Target, a GntR family transcriptional regulator from Clostridium: MLRVDPRSSTPIYKQIEFRIKELILKGALKSGEKLPSVREMAVLLTINPNTISKAYGNLEREGIIETLRGKGTFITANYKGSVDEKKMEYIREVLKTIILEASYSGIDKEEFINIVKQIFSEIRSEKV

Starting design, a 63-residue minibinder: SLSLAAQSVLAARRIAKSLAGSPRMARQIEQLERDFVEALRRSDDSRGVSRRFFRKLLRIVRQ

Computed backbone of the complex, before any changes:
């Protein structure tokens, strides 16, 4: 069975968005490539089509995918993530929260940095 | 040089592999891609081959 967890505190549509973004970051899904239709994804994951449609809609609003009428849904051909001031501030705020939680758990700066390095390696080492 | 139907099945396979609940399922999905590419090479019916292999992917992920 595929690992989409309906009991997670993360909504299912966000789990799908995250996985697609992760595969794009790894190069396993390339710009210009066709994604499965909403219906095909719903059948594949055994998930309500409306949930897939919500995930695809969010990815499209972010400019990560685009739908070409009569042809399907594609990873944006010219996608290149860029950091604006608002996105940077959001990233910093989330990171501060994580660092505070890590500090209260006894993880010091050096260990935290090593965890970050490991996560980057894990994302890059999964090839498809 | 892949058809749109074939691209869609390969994307579906990569998404399914990333969500595989076991190493056995991940290996089955990986082998499916190799078989799919070979079947595409031997057939001029890319859409038919793609539909057949999408159904095979479904059988793997639902076991």
């Amino acid at each position: 069975m595929l690992r989409v967890d309906p009991r997670s505190s993360t909504p299912i549509y966000k789990q799908i968005e995250f996985r697609i973004k992760e595969l794009i970051l790894k190069g396993a899904l390339k710009s210009g490539e066709k994604l499965p239709s909403v219906r095909e994804m719903a059948v594949l994951l055994t998930i309500n089509p409306n949930t897939i449609s919500k995930a695809y809609g969010n990815l499209e609003r972010e400019g990560i995918i685009e739908t070409l009428r009569g042809k399907g849904t594609f990873i944006t051909a010219n996608y290149k993530g860029s950091v604006d001031e608002k996105k940077m501030e959001y990233i910093r705020e989330v990171l501060k929260t994580i660092i505070l939680e890590a500090s209260y758990s006894g993880i010091d700066k050096e260990e935290f940095i090593n965890i970050v390095k490991q996560i980057f390696s894990e994302i890059r080492s999964e090839k498809v | 040089s892949l058809s749109l139907a074939a691209q869609s099945v390969l994307a579906a396979r990569r998404i399914a592999k990333s969500l595989a609940g076991s190493p056995r399922m991940a290996r089955q999905i990986e082998q499916l891609e190799r078989d799919f590419v070979e079947a595409l090479r031997r057939s001029d019916d890319s859409r038919g081959v793609s539909r057949r292999f999408f159904r095979k992917l479904l059988r793997i992920v639902r076991q």

The site combined the target's N-terminal residues, Met1 to Val4, with a helical patch around Arg19 and Leu23, the Ala28 to Pro36 loop, and the helix bearing Glu40 to Leu45. The binder's first helix ran across this surface, its second reached the target's Met1, and its third lay against Glu40, Val43 and Leu44. All structures were computed, and every binding outcome is a prediction from a modelled interface rather than a measurement. Each variant was built from the working design, the best so far, and compared with it.

Leu19 to Glu was expected to weaken the complex greatly. In the binder's first helix, Leu19 had nestled among the target's Leu2, Val4, Arg19 and Leu45, with a backbone hydrogen bond to Arg3. The variant could not be placed reliably, plausibly because burying a carboxylate in this greasy pocket cost more than the nearby arginine could repay.

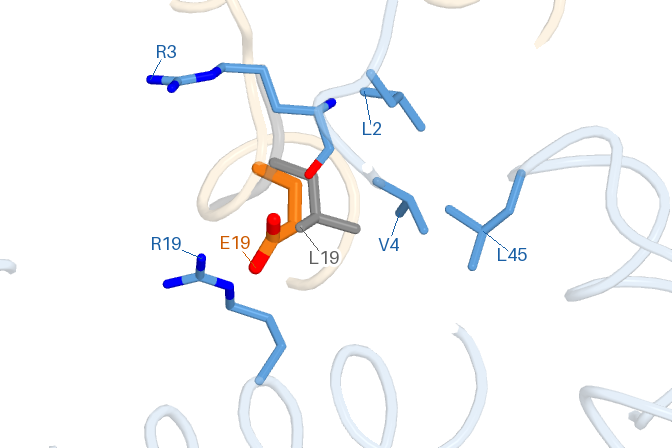
Binder Leu19 to Glu, overlaid on the earlier pose near target Leu2, Val4, Arg19 and Leu45, with the old side chain gray, the new one orange and target residues blue. Throughout, dashed lines are the polar contacts of just the one model drawn; a bond that most other predictions lack is treated as absent in the text.

Val61 to Ala was predicted to be a roughly neutral change. This third-helix position touched the target's Leu2 with either side chain, so valine's extra methyl groups apparently added little. Val61 stayed.

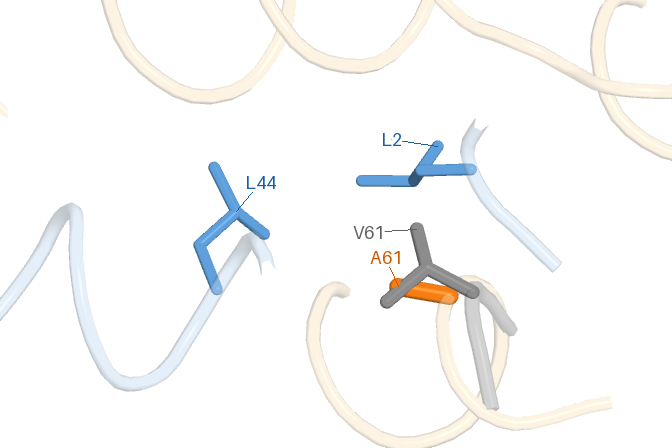
Binder Val61 to Ala, beside target Leu2 and Leu44.

Following Met25 to Phe, the modelled complex was far less stable. Met25, in the second helix, had rested against the target's Met1, and the variant found no dependable binding position. A rigid ring may not have fitted where a flexible chain did.

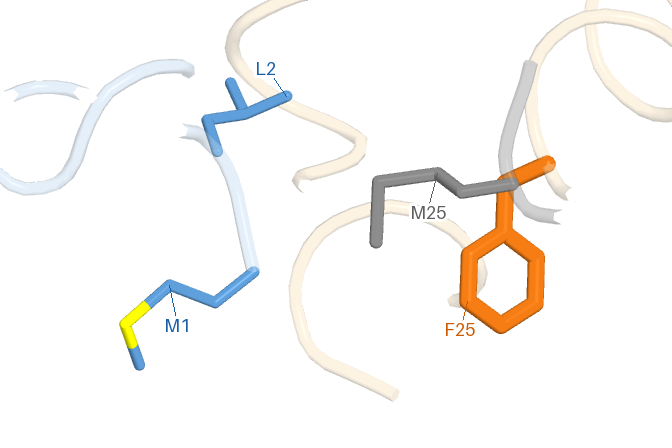
Binder Met25 to Phe, overlaid on the earlier pose near target Met1 and Leu2.

Together, Ser8 to Glu, Ser18 to Lys and Leu58 to Phe severely destabilized the predicted complex. Ser8 had touched the target's Lys34 and hydrogen-bonded to Glu40, Ser18 had lain against Arg19 and Leu23, and Leu58 had covered Val43 and Leu44. No trustworthy arrangement emerged. All three side chains grew, and Glu8 and Lys18 would each have faced a like charge, but the blame could not be divided.

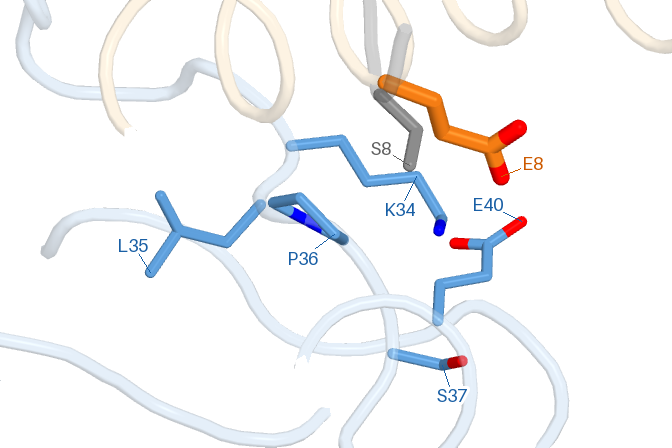
Binder Ser8 to Glu, overlaid on the earlier pose near target Lys34, Pro36 and Glu40.

Given Arg62 to His, the variant was expected to surpass the working design in binding. Near the end of the third helix, arginine had offered a hydrogen bond to the backbone of the target's Val43. Histidine kept it, leaned against Val43, and also bonded to the Leu44 backbone and to Thr46. A compact ring able to donate and accept hydrogen bonds seemed well suited to the end of this target helix. His62 was carried forward.

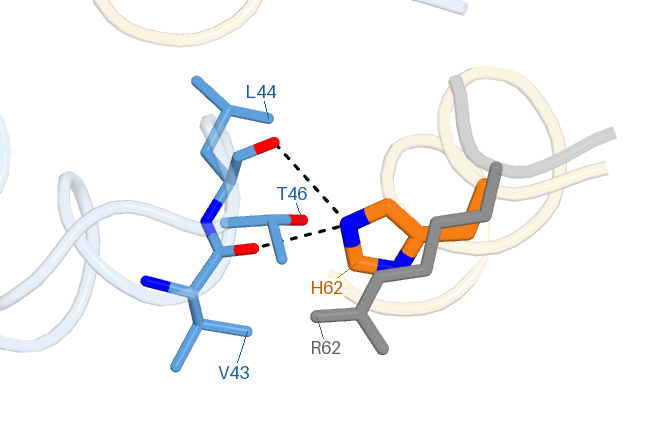
Binder Arg62 to His, beside target Val43, Leu44 and Thr46.

Relative to the updated working design, Ser8 to Gly was predicted to bind far worse. Glycine lost the hydrogen bond to the target's Glu40 and only grazed Lys34 and Pro36. Binder Ser18 also slipped off the target's Arg19, and new contacts with Leu44 and Leu45 did not compensate. Both the missing hydroxyl and glycine's tendency to loosen helices may have contributed.

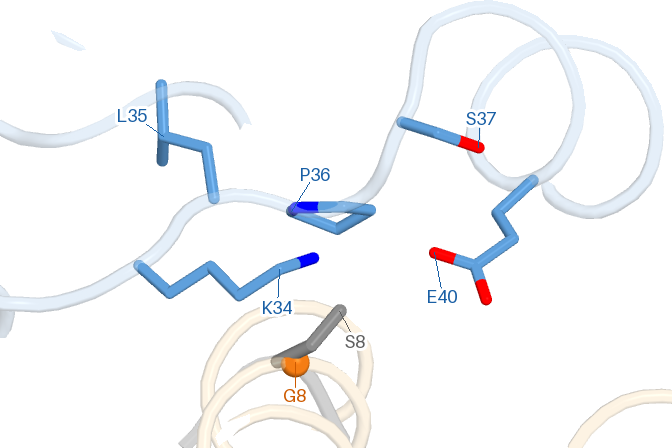
Binder Ser8 to Gly, beside target Lys34, Pro36 and Glu40.

Ala12 to Pro was expected to weaken the complex sharply. Ala12 had sat against the target's Pro36, and with proline the binder's placement became uncertain. Proline lacks the amide hydrogen needed in mid-helix, so it probably distorted the helix that supplied most of the interface.

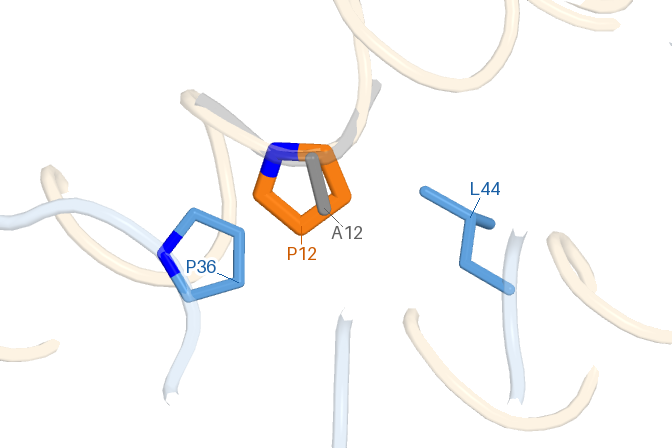
Binder Ala12 to Pro, overlaid on the earlier pose near target Pro36 and Leu44.

Ser18 to Val gave what was probably a much worse binder. Serine had met the target's Arg19 and Leu23, whereas valine reached only Leu23. Further along the helix, binder Gln7 lost its hydrogen bond to the Lys34 backbone, and binder Arg14 came close to the like-charged Lys30. The branched side chain may have nudged the whole helix out of position.

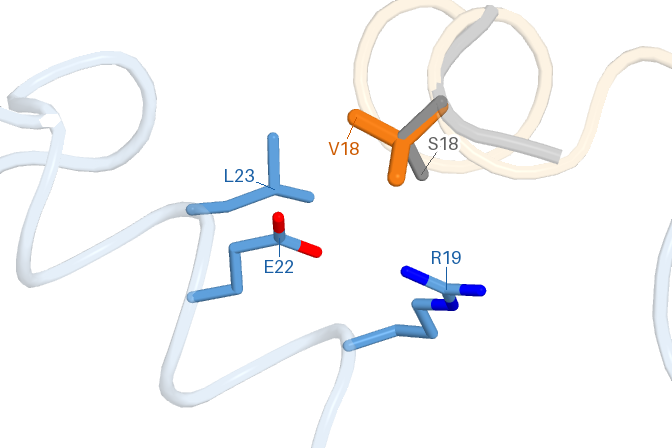
Binder Ser18 to Val, beside target Arg19, Glu22 and Leu23.

Following Leu4 to Ala, Ala12 to Ile and Arg14 to Gln, the computed complex was much less stable. Leu4 had lain against the target's Lys34 and Phe74, and Ala12 against Pro36. Arg14 had touched Leu29, bonded to the Ala28 backbone and formed a salt bridge with Glu33. With no credible model of the bound variant, lost packing at position 4 could not be separated from crowding at 12 or lost charge at 14.

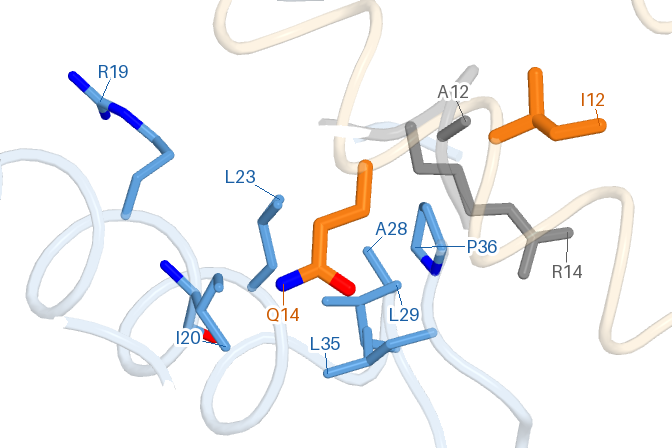
Binder Arg14 to Gln and Ala12 to Ile, overlaid on the earlier pose near target Leu23, Ala28, Leu29 and Pro36.

Arg14 to Gln alone stabilized the predicted complex. Glutamine settled against the target's Ala28 and Leu29, giving up the backbone hydrogen bond and the Glu33 salt bridge, while binder Ala12 drew away from Pro36. These contacts did not explain the gain, but the salt bridge was evidently dispensable, and suspicion for the previous result shifted toward Ala4 and Ile12. Gln14 joined His62 in the working design.

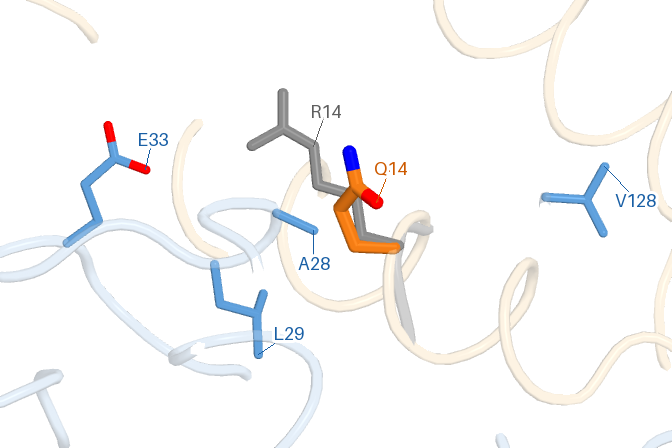
Binder Arg14 to Gln, beside target Ala28, Leu29 and Glu33.

Given Leu4 to Asp, the variant was expected to fall short of the working design. Aspartate touched the same target residues, Lys34 and Phe74, with no salt bridge to the lysine. It may have been a poorer partner for the aromatic ring in this setting, though the contacts showed no clear cause. The mutation was set aside.

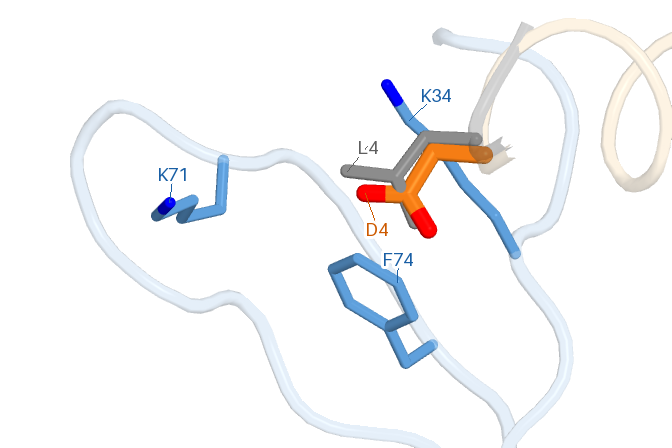
Binder Leu4 to Asp, beside target Lys34, Lys71 and Phe74.

Relative to the working design, Leu19 to Tyr was predicted to bind far worse. Leucine had occupied the pocket lined by the target's Leu2, Val4 and Arg19, and the tyrosine variant settled into no convincing position. The larger ring was apparently hard to accommodate in this particular design.

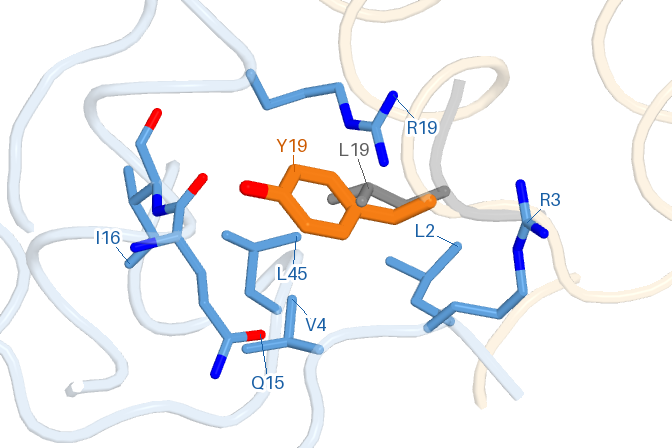
Binder Leu19 to Tyr, overlaid on the earlier pose near target Leu2, Arg3, Val4, Arg19 and Leu45.

Leu4 to Asp, Arg13 to Ile and Gln14 back to Arg were together expected to strengthen the complex. Asp4 kept the contacts with the target's Lys34 and Phe74. Arg14 regained its hydrogen bond to the Ala28 backbone, though not the salt bridge, and binder Ala16 picked up Leu2. Position 13 had no lasting contact with the target before or after.

Asp4 alone had been unfavorable, as had Arg14 compared with glutamine, so the gain might have come indirectly from Ile13 or from the combination. No variant isolated Ile13, and the contacts left the question open. All three mutations were carried forward.

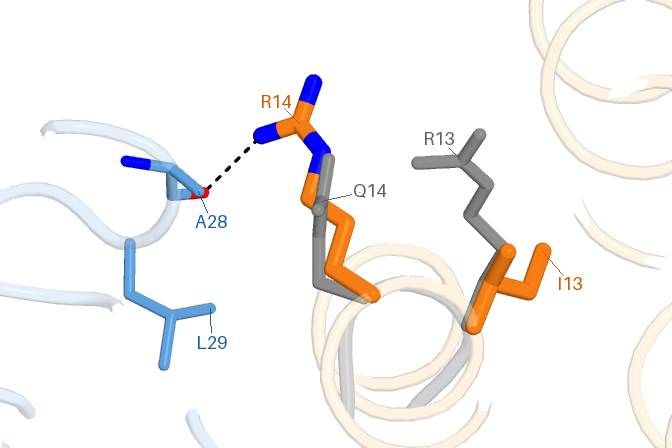
Binder Gln14 to Arg and Arg13 to Ile, with target Ala28 and Leu29.

Leu19 to Tyr, repeated on this new background, was probably neutral for binding. Tyrosine kept leucine's contacts with the target's Leu2, Val4 and Arg19 and the backbone bond to Arg3, and also reached Leu45. Binder Ser18 gained hydrogen bonds to the target's Arg19. The pocket could therefore hold a ring, with tolerance seemingly depending on the rest of the helix. The added contacts brought no clear benefit, and Leu19 stayed.

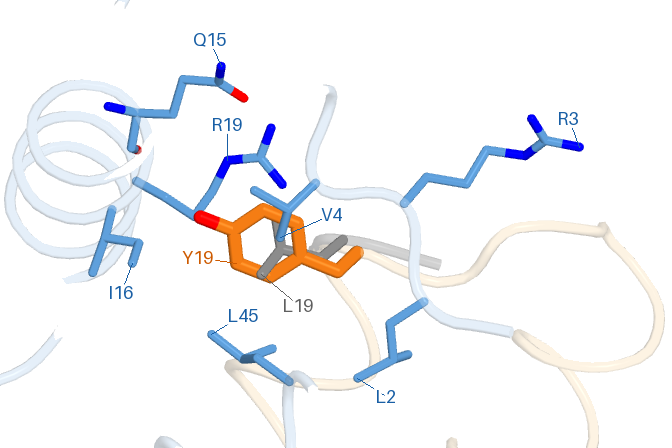
Binder Leu19 to Tyr, among target Leu2, Arg3, Val4, Arg19 and Leu45.

Following Phe54 to Met, the modelled complex was about equally stable. The third-helix phenylalanine had rested on the target's Glu40, which methionine merely brushed. That contact appeared to contribute little, and Phe54 was retained.

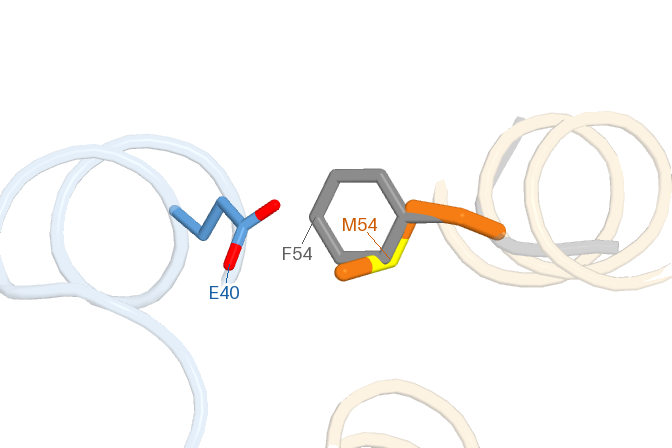
Binder Phe54 to Met, beside target Glu40.

The combination of Ser8 to Gly, Val61 to Arg and Gln63 to Trp greatly destabilized the predicted complex. Gly8 again gave up the hydrogen bond to the target's Glu40. Arg61 kept the Leu2 contact, reached Leu44 and bonded to the Val43 backbone, while binder His62 lost its hold on Val43 and Thr46. Trp63, like glutamine, only skimmed Met1. Gly8 had been very damaging alone and might have sufficed here, although Arg61 may also have displaced the histidine.

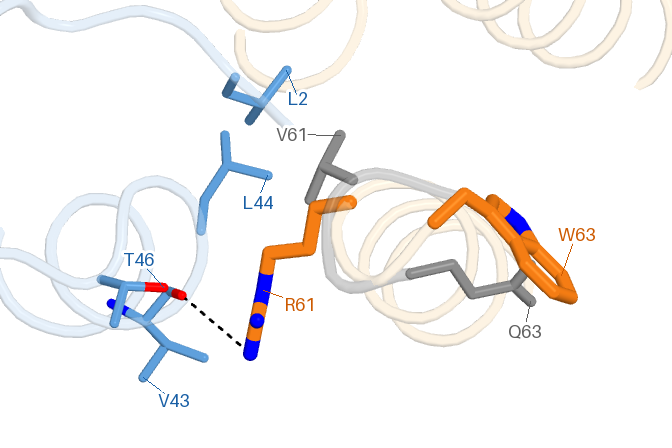
Binder Val61 to Arg and Gln63 to Trp, with target Leu2, Val43, Leu44 and Thr46.

Given Gln63 to Met, the variant was expected roughly to equal the working design in binding. The binder's terminal glutamine had made only glancing contact with the target's Met1, and methionine made none that persisted. With little apparently at stake there, Gln63 remained.

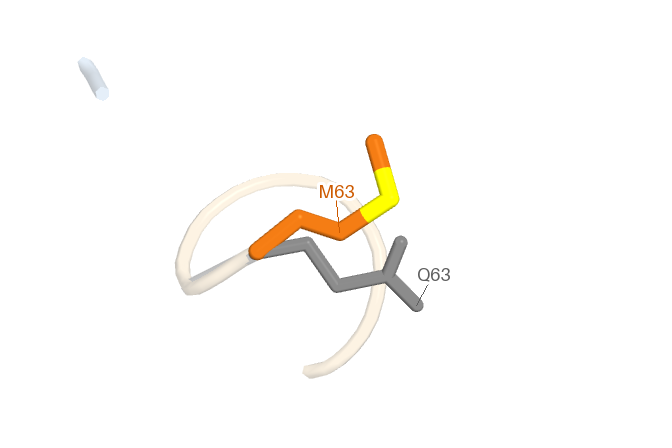
Binder Gln63 to Met, with no target residue close enough to be drawn.

Relative to the working design, Ala12 to Leu was predicted to bind much worse. Alanine had lightly touched the target's Pro36 and Leu44, while leucine pressed against both and against Glu40 and Met41. Despite this and some gains elsewhere, the start of the helix lost ground: binder Asp4 left Phe74, Gln7 left Glu33, and Ser8 left Lys34. The larger side chain probably acted as a wedge, adding local contact while prying its neighbors away.

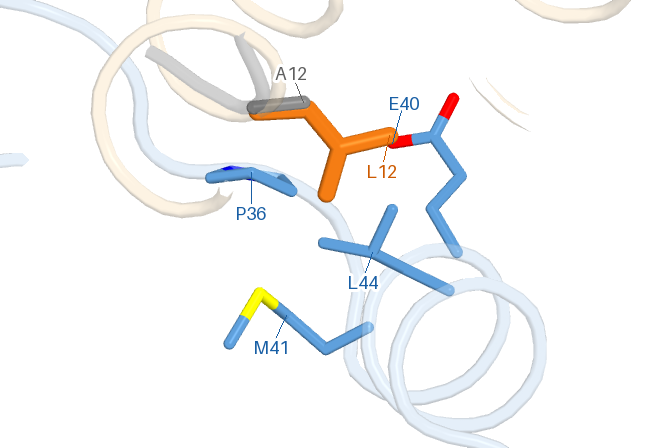
Binder Ala12 to Leu, among target Pro36, Glu40, Met41 and Leu44.

Gln7 to His, Val61 to Ala and Gln63 to Ile were expected to leave the complex essentially unchanged. His7 still touched the target's Glu33 but lost glutamine's contact and backbone hydrogen bond with Lys34. Ala61 kept Leu2, Ile63 stayed clear of the target, and binder Ala12 regained Pro36. The Gln7 hydrogen bond seemed dispensable in this combination, and none of the mutations was adopted.

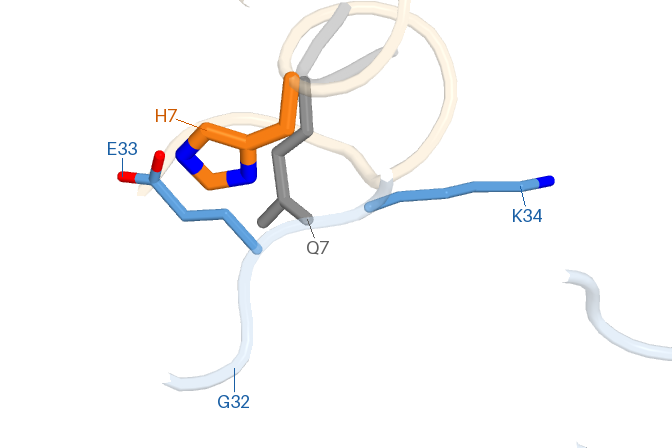
Binder Gln7 to His, beside target Gly32, Glu33 and Lys34.

The best design overall carried Leu4 to Asp, Arg13 to Ile and Arg62 to His, with Arg14 restored. It was predicted to bind far better than the starting design, and its interface was modelled with confidence.

Final design: SLSDAAQSVLAAIRIAKSLAGSPRMARQIEQLERDFVEALRRSDDSRGVSRRFFRKLLRIVHQ

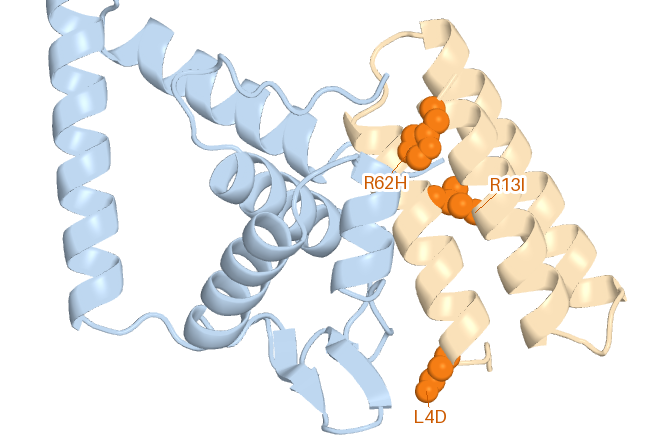
The whole final complex, with the target pale blue, the binder pale orange and side chains that differ from the start as orange spheres.

For this target, the predictions favored a closely seated first helix with small side chains at its tight spots: Ser8 bonding to the target's Glu40, Ala12 facing Pro36, and Ser18 beside Arg19 and Leu23. They favored leucine at binder position 19 for the Leu2 and Val4 pocket, flexible Met25 against the target's Met1, and His62 for hydrogen bonding at Val43, Leu44 and Thr46. Binder Ala11, Ile15, Ala16, Leu57 and Leu58 supplied further nonpolar contact but were never changed individually.

Binder positions 54, 61 and 63 tolerated the modest substitutions tried. Position 14 could be glutamine or arginine depending on context, with no need for a salt bridge to the target's Glu33. Asp4 was favored only alongside Ile13 and Arg14, and Tyr19 was tolerated only on that background. The predictions argued against glycine at 8, proline or bulk at 12, valine at 18, a negative charge at 19 and phenylalanine at 25. Extra contacts at one position were of little use when the rest of the helix lost its seating.